The target is phospholipase D from Desulfobacteraceae bacterium.

Target sequence: MEGILQILFGPEDRIMDYLMKEFFSAQGSIDIVVFLLGSKTIANTLVKAHQRGVAVRMIIDGKVARTRNSKHGFLVEKGIDVRTIRVTGGSMHSKFILIDSKKVIAGSTNLTNDANYRNHELMFVSEDPSIIERFSTKFEALLNGGNKQTPRSGERGR

Starting binder: MPDTLTKKDLKELREFAKSFKKDKPKAKLLLDLLKDPDILAAIASEAAKNGLSPIEVLKNIVKN

Co-folded model of the target and the binder:
């Protein structure tokens, strides 16, 4: 029996193109743990998935969420469940994406400007159900400890 | 459930990552990957499921 594990190396494996295809193809859910969402293109793609009925959930680092570079506010305004937590920095073990509860993509890549195409990045990809369960359990634990973000435009008639 | 690797397994995995000396970015990325306990657990689980050693698993996934 051969595993379904693979490793993608940026820039040669075009990791952002891979991620965009996965987001376009998602039918049920997209769960994201990331330090930074800085790409308008990726943010728009996630909003489109949400608008077509995909359950999009994002966990982002609370310090990074306060920077002007973060596009998470756009997701919140569109009704996407975004939560902030303290996510440990700099390593691949804190950054992962679950697609349809059937694929995990974990690695060093932040969801930043497309200009990061020159960065040497690595992403681990697995469709193994036991590995999916491990990452899904981690996601739910992080989500339950996170601070849910609310739209700035809500409840203006205070 | 064995979701960790022995010290011998970890040493073998690290030596394999270092063998990419002609591709230093790749070697560094692989060494960083091997610091992630969730990834190590994934390697261990894959090894157990397929009757492979952890090093065989890592070699297989790097070839893709």
């Amino acid at each position: 029996m051969e595993g379904i594990l693979q490793i993608l190396f940026g820039p040669e494996d075009r990791i952002m193109d891979y991620l965009m295809k996965e987001f376009f193809s998602a039918q049920g859910s997209i769960d994201i743990v990331v330090f930074l969402l800085g790409s308008k293109t990726i943010a728009n793609t996630l909003v489109k998935a949400h608008q077509r009925g995909v359950a999009v959930r994002m966990i982002i680092d609370g310090k990074v969420a306060r920077t002007r570079n973060s596009k998470h506010g756009f997701l919140v305004e569109k009704g996407i469940d975004v939560r902030t937590i303290r996510v440990t920095g700099g390593s691949m073990h804190s950054k992962f994406i679950l697609i349809d509860s059937k694929k995990v993509i974990a690695g060093s890549t932040n969801l930043t400007n497309d200009a990061n195409y020159r960065n040497h990045e690595l992403m681990f990809v697995s469709e193994d159900p036991s590995i999916i369960e491990r990452f899904s359990t981690k996601f739910e634990a992080l989500l339950n400890g996170g601070n849910k973000q609310t739209p700035r435009s809500g409840e203006r008639g205070r | 459930m064995p979701d960790t690797l022995t010290k011998k397994d970890l040493k073998e995995l690290r030596e394999f990552a270092k063998s990419f000396k002609k591709d230093k970015p790749k070697a560094k990325l692989l060494l960083d990957l091997l610091k992630d306990p969730d990834i190590l657990a994934a390697i261990a689980s894959e090894a157990a499921k397929n009757g492979l050693s952890p090093i065989e698993v890592l070699k297989n996934i790097v070839k893709n």

All structures and binding effects described here are computed predictions; none is measured.

Does K49Q leave the binder's affinity intact? K49 lies in helix 3 of the starting design, which is the incumbent, or best design so far. That design has no reliable pose on the target, so no contacts can be assigned.

Result: No, predicted affinity drops. The mutant also lacks a dependable pose, leaving the cost of removing this positive charge unexplained.

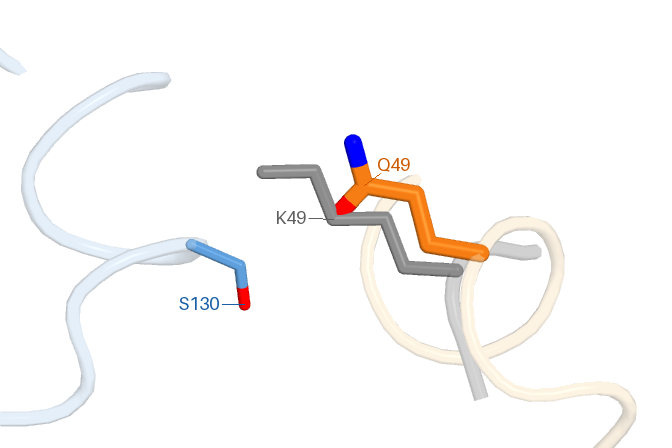
K49Q near target S130, with the old binder laid onto the new pose; in close-ups the old side chain is gray, the new one orange and target residues blue. Throughout, dashed lines are the polar contacts of just the one model drawn; the text goes by what most predictions agree on, which may be fewer bonds.

Does the D3N+L29K+N50M+I61V mutant retain, exceed or fall short of the incumbent's binding? These binder positions lie in the opening loop and helices 2, 3 and 4, respectively, and have no established contacts.

Result: It falls short in the prediction. Its placement stays uncertain, and no single change can be blamed.

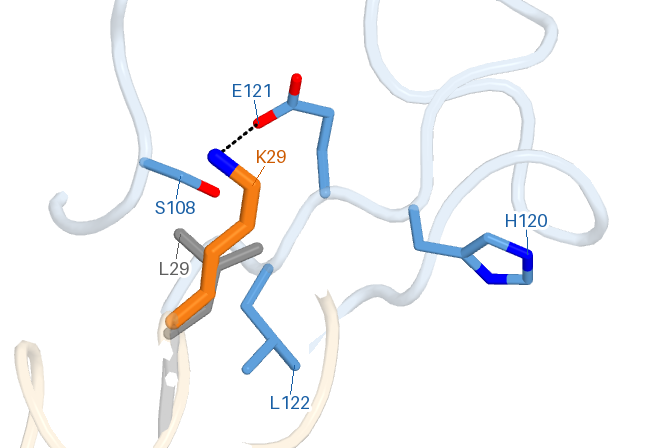
L29K with target S108, H120, E121 and L122, the old binder laid onto the new pose.

Is A42G worth synthesizing for tighter binding? Binder A42 sits in helix 3, with no known partner on the target.

Result: No, it is predicted to bind worse. No clear pose emerges. Glycine tends to destabilize helices, which may contribute.

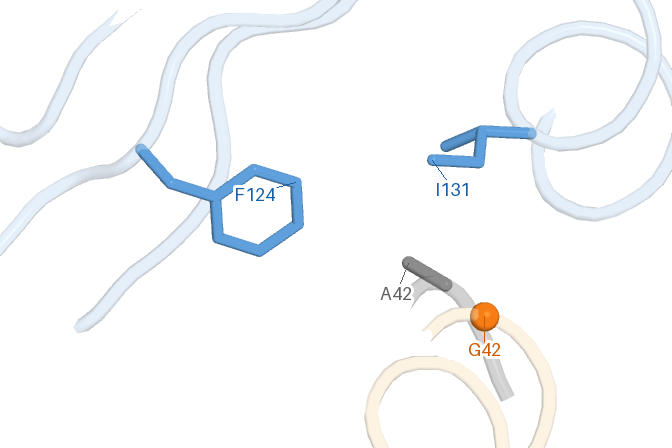
A42G with target F124 and I131.

What happens to binding with P25I? The binder's proline is in helix 2 and has no assignable contacts.

Result: Predicted binding is roughly unchanged. The isoleucine grazes target H120, apparently too lightly to matter.

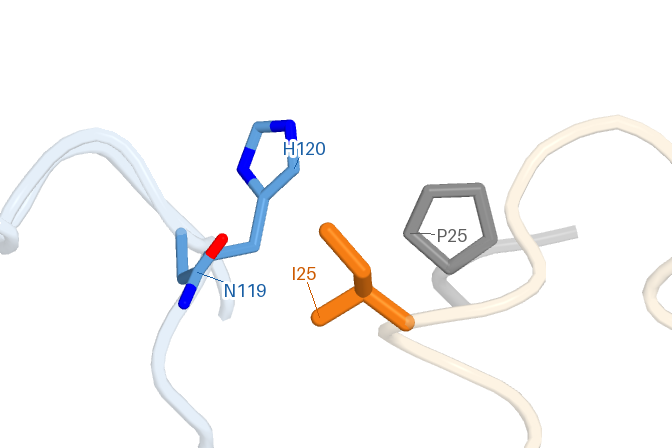
P25I with target N119 and H120.

Does D38E+I39L+A42L+E46N preserve affinity? All are in binder helix 3, whose position against the target is unresolved.

Result: No, computed affinity falls. The mutant finds no convincing pose either, and the effects of the changes cannot be separated.

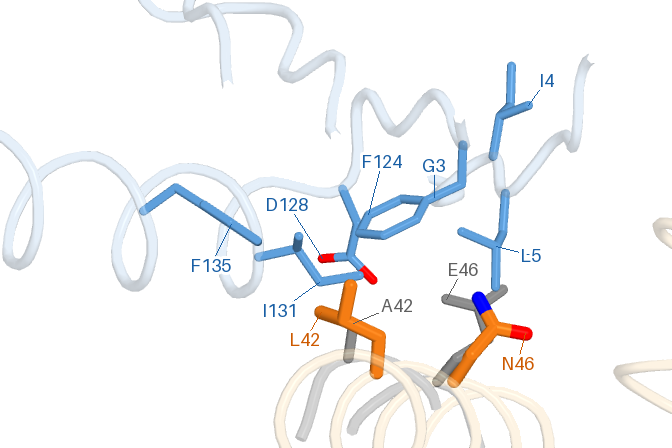
E46N and A42L with target G3, I4, L5, F124, D128, I131 and F135.

How does L29V compare with the incumbent? Binder L29, in helix 2, has no defined contacts at this stage.

Result: Its predicted binding is weaker. Valine is shorter than leucine and less suited to a helix, but without a trustworthy pose the cause stays open.

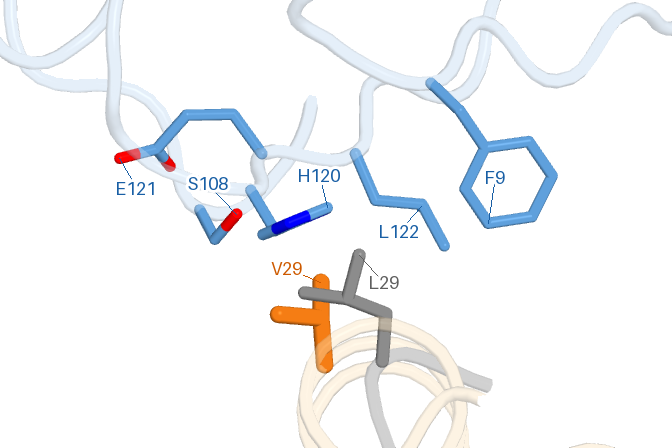
L29V with target F9, S108, H120, E121 and L122.

Would I61A be worth making for a tighter binder? Binder I61 is in helix 4, again without an established partner.

Result: Yes, likely so: predicted binding improves, and a credible pose appears. A61 rests against target L5, Q6 and I7 and forms a backbone-to-backbone hydrogen bond with I7, a strand residue. The small side chain probably lets the two main chains approach. This mutant becomes the incumbent.

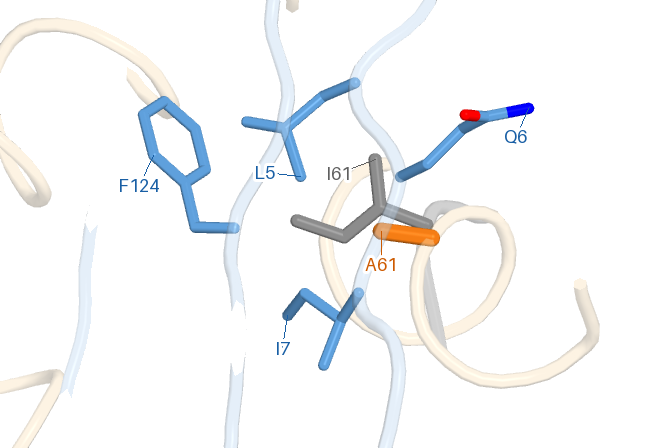
I61A with target L5, Q6, I7 and F124.

What does A61V do to binding? The binder's new alanine touches target L5, Q6 and I7 and hydrogen-bonds to the I7 backbone.

Result: Modelled binding gets weaker. Valine touches the same residues, but the hydrogen bond is gone. Like the original isoleucine, it branches close to the backbone and may hold the chains apart. Alanine stays.

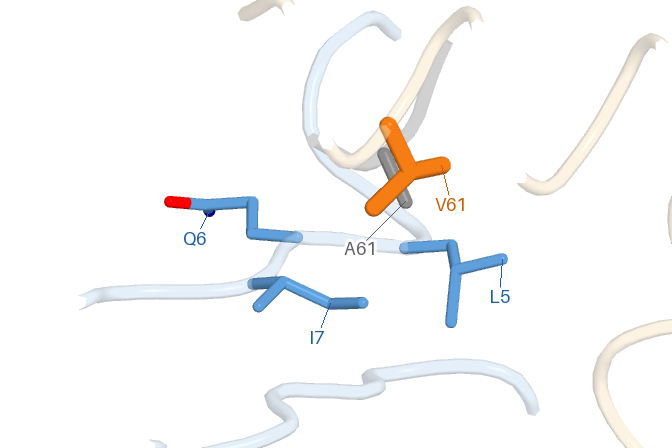
A61V with target L5, Q6 and I7.

Does affinity survive P25N? In the incumbent, P25 of helix 2 lies against target H120.

Result: Yes, predicted affinity is about the same. Asparagine keeps that contact and adds a hydrogen bond to H120, while binder E46 comes near the like-charged target D128. These effects may cancel, or the position may simply be tolerant, as P25I suggests. Proline stays.

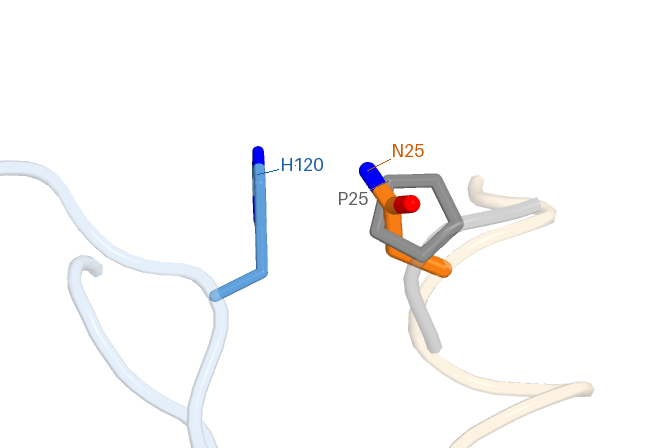
P25N with target H120.

Does K26M+P37E+V57D+A61L match, beat or trail the incumbent? Binder K26, in helix 2, touches target F9 and forms a salt bridge with E12. P37 in helix 3 brushes target R134, V57 in helix 4 brushes target L5, and A61 holds the backbone bond to target I7.

Result: It trails far behind in the prediction, with no reliable pose. Crowding at position 61 would fit the earlier mutants, but losing the salt bridge or placing a charge near target L5 could also contribute.

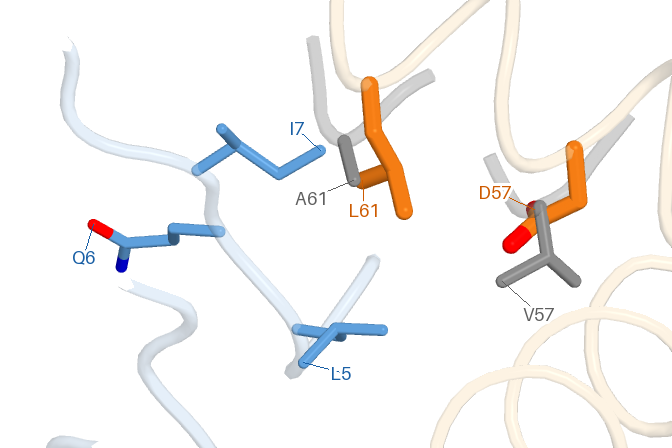
A61L and V57D with target L5, Q6 and I7.

Is L58S a good candidate for tighter binding? Binder L58, in helix 4, makes only glancing contact with target I7.

Result: No, it is expected to bind far worse, and the pose becomes uncertain. So slight a contact does not explain the loss. The leucine may support the binder's own helix packing, which a small polar serine would do poorly.

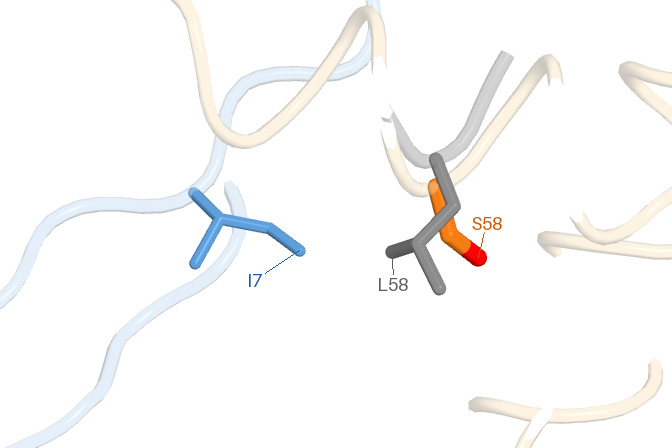
L58S with target I7.

What follows for binding from I39F? Binder I39, in helix 3, packs against target F124.

Result: Predicted binding improves greatly. Phenylalanine keeps F124 and also reaches target L5 and I7. Elsewhere, binder A42 now meets target L5, and binder K49 meets target D128. The larger aromatic ring probably fills a hydrophobic patch that isoleucine only partly covers. I39F joins I61A in the incumbent.

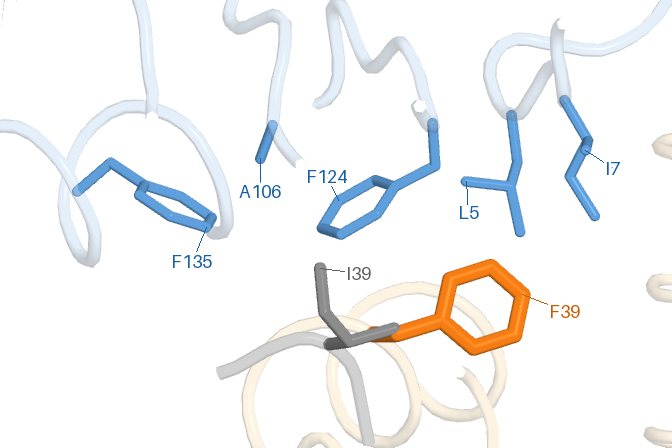
I39F with target L5, I7, A106, F124 and F135.

Does E46H leave affinity intact? Binder E46, in helix 3, lies against target L5 and hydrogen-bonds to its backbone.

Result: Yes, computed affinity holds about level. Histidine bonds to the backbone of target G3 instead and touches I4 and L5. Binder A42 loses target L5, and binder D23 approaches the like-charged target E12. This looks like an even trade, and the change is not kept.

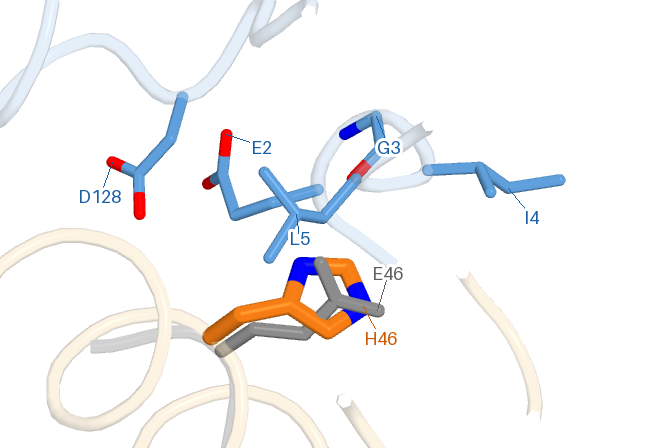
E46H with target E2, G3, I4, L5 and D128.

Where does K26Q stand against the incumbent? In the current pose, K26 of binder helix 2 packs against target F9.

Result: It roughly retains predicted binding. Glutamine still touches F9 and hydrogen-bonds to target E12. Binder F20 and V62 gain contact with F9, while binder L30 loses target F9 and L122. A long polar side chain seems sufficient here, charged or not. Lysine stays.

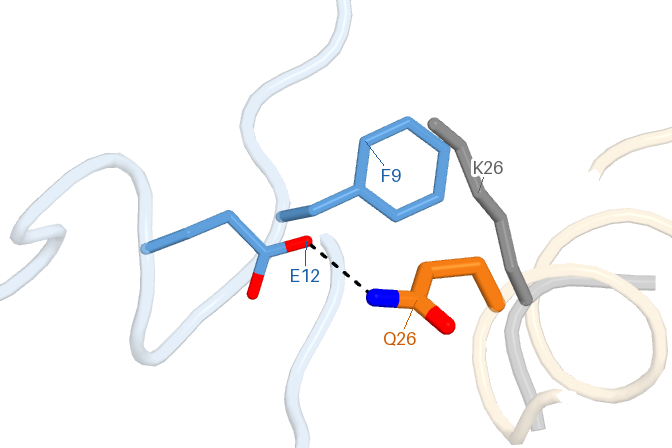
K26Q with target F9 and E12.

Does P2L+L33V+S45V+E46Q merit synthesis as a tighter binder? Binder P2, in the opening loop, has no lasting target contact, and L33 in helix 2 touches target I7, L122 and F124. In helix 3, S45 hydrogen-bonds to target D128 and S130 and touches I131, while E46 contacts target L5 and bonds to its backbone.

Result: Yes, it is predicted to bind better. Binder L2 stays off the interface, and V33 keeps target L122 and F124 but loses I7. V45 gives up the hydrogen bonds and stays on target I131. Q46 keeps its hold on target L5 and adds I4. Binder D23 sits near the like-charged target E12.

Valine may suit the nonpolar I131, and glutamine removes a negative charge from the neighborhood of target D128, but no change is isolated. All are carried into the new incumbent.

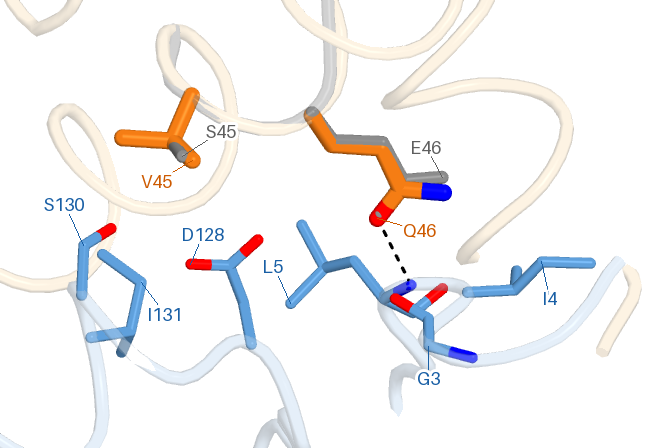
E46Q and S45V with target G3, I4, L5, D128, S130 and I131.

How does binding respond to L30Y? Binder L30, in helix 2, rests on target F9.

Result: It weakens in the model. Tyrosine contacts target I7 and L122 instead, and binder L29 picks up F9. Binder D23 no longer sits close to target E12, but binder A42 loses target L5. The bulkier ring may disturb a surface that already fits. Leucine stays.

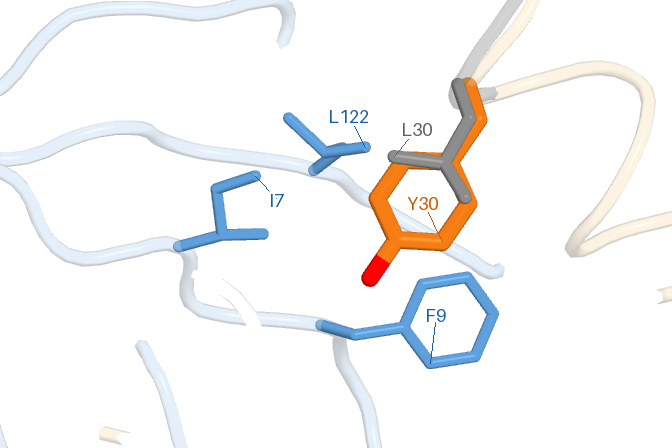
L30Y with target I7, F9 and L122.

Is affinity maintained with L29W+V33T+P37W+A61W? Binder L29 packs against target H120, E121 and L122, and V33 against target L122 and F124. Binder P37 skims target R134, while A61 sits on target L5, Q6 and I7 and makes the backbone bond.

Result: No, predicted affinity drops sharply, and no dependable pose remains. The tryptophans may overcrowd the interface, and threonine brings a hydroxyl to a hydrophobic contact. Their separate effects are unknown.

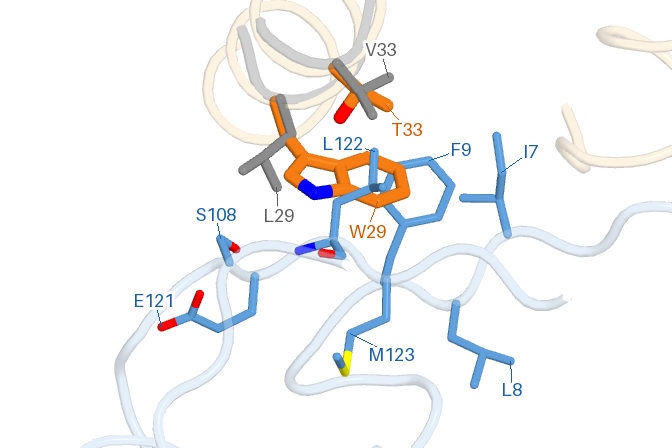
L29W and V33T with target I7, L8, F9, S108, E121, L122 and M123, the mutant laid onto the earlier design's pose.

The best design overall is P2L+L33V+I39F+S45V+E46Q+I61A. It is predicted to bind far better than the start, with a confidently modelled interface.

Final binder: MLDTLTKKDLKELREFAKSFKKDKPKAKLLLDVLKDPDFLAAIAVQAAKNGLSPIEVLKNAVKN

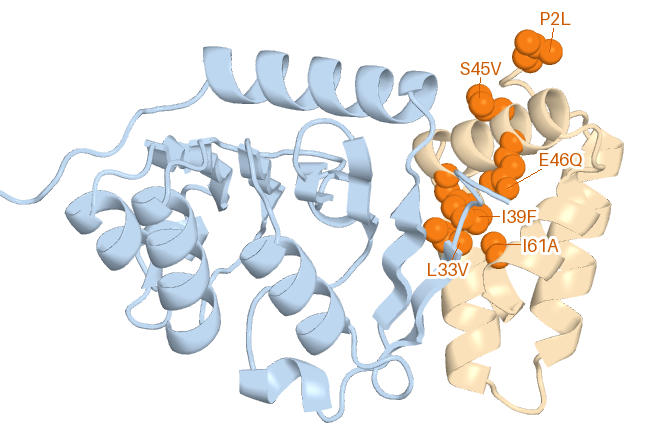
The whole final complex, with the target pale blue, the binder pale orange and side chains that differ from the start as orange spheres.

The predictions favor a binder that covers the target's hydrophobic L5, I7, F9, L122, F124 and I131. The clearest preferences are phenylalanine at binder position 39, spanning target L5, I7 and F124, and alanine at 61, small enough to allow the backbone bond to target I7. Aliphatic side chains complete the surface: binder L29 and V33 on target L122, binder L30 on target F9, and binder A42 and V45 on target I131.

Polar partners accompany this packing in the model. Binder K26, D38 and K49 form salt bridges with target E12, the R134 and K138 pair, and D128, respectively, and binder Q46 bonds to the target L5 backbone. Binder positions 25, 26 and 46 tolerate the single substitutions tried.

The predictions argue against side chains larger than alanine at binder position 61, tyrosine at 30, and serine in place of L58, even though that leucine has little contact with the target.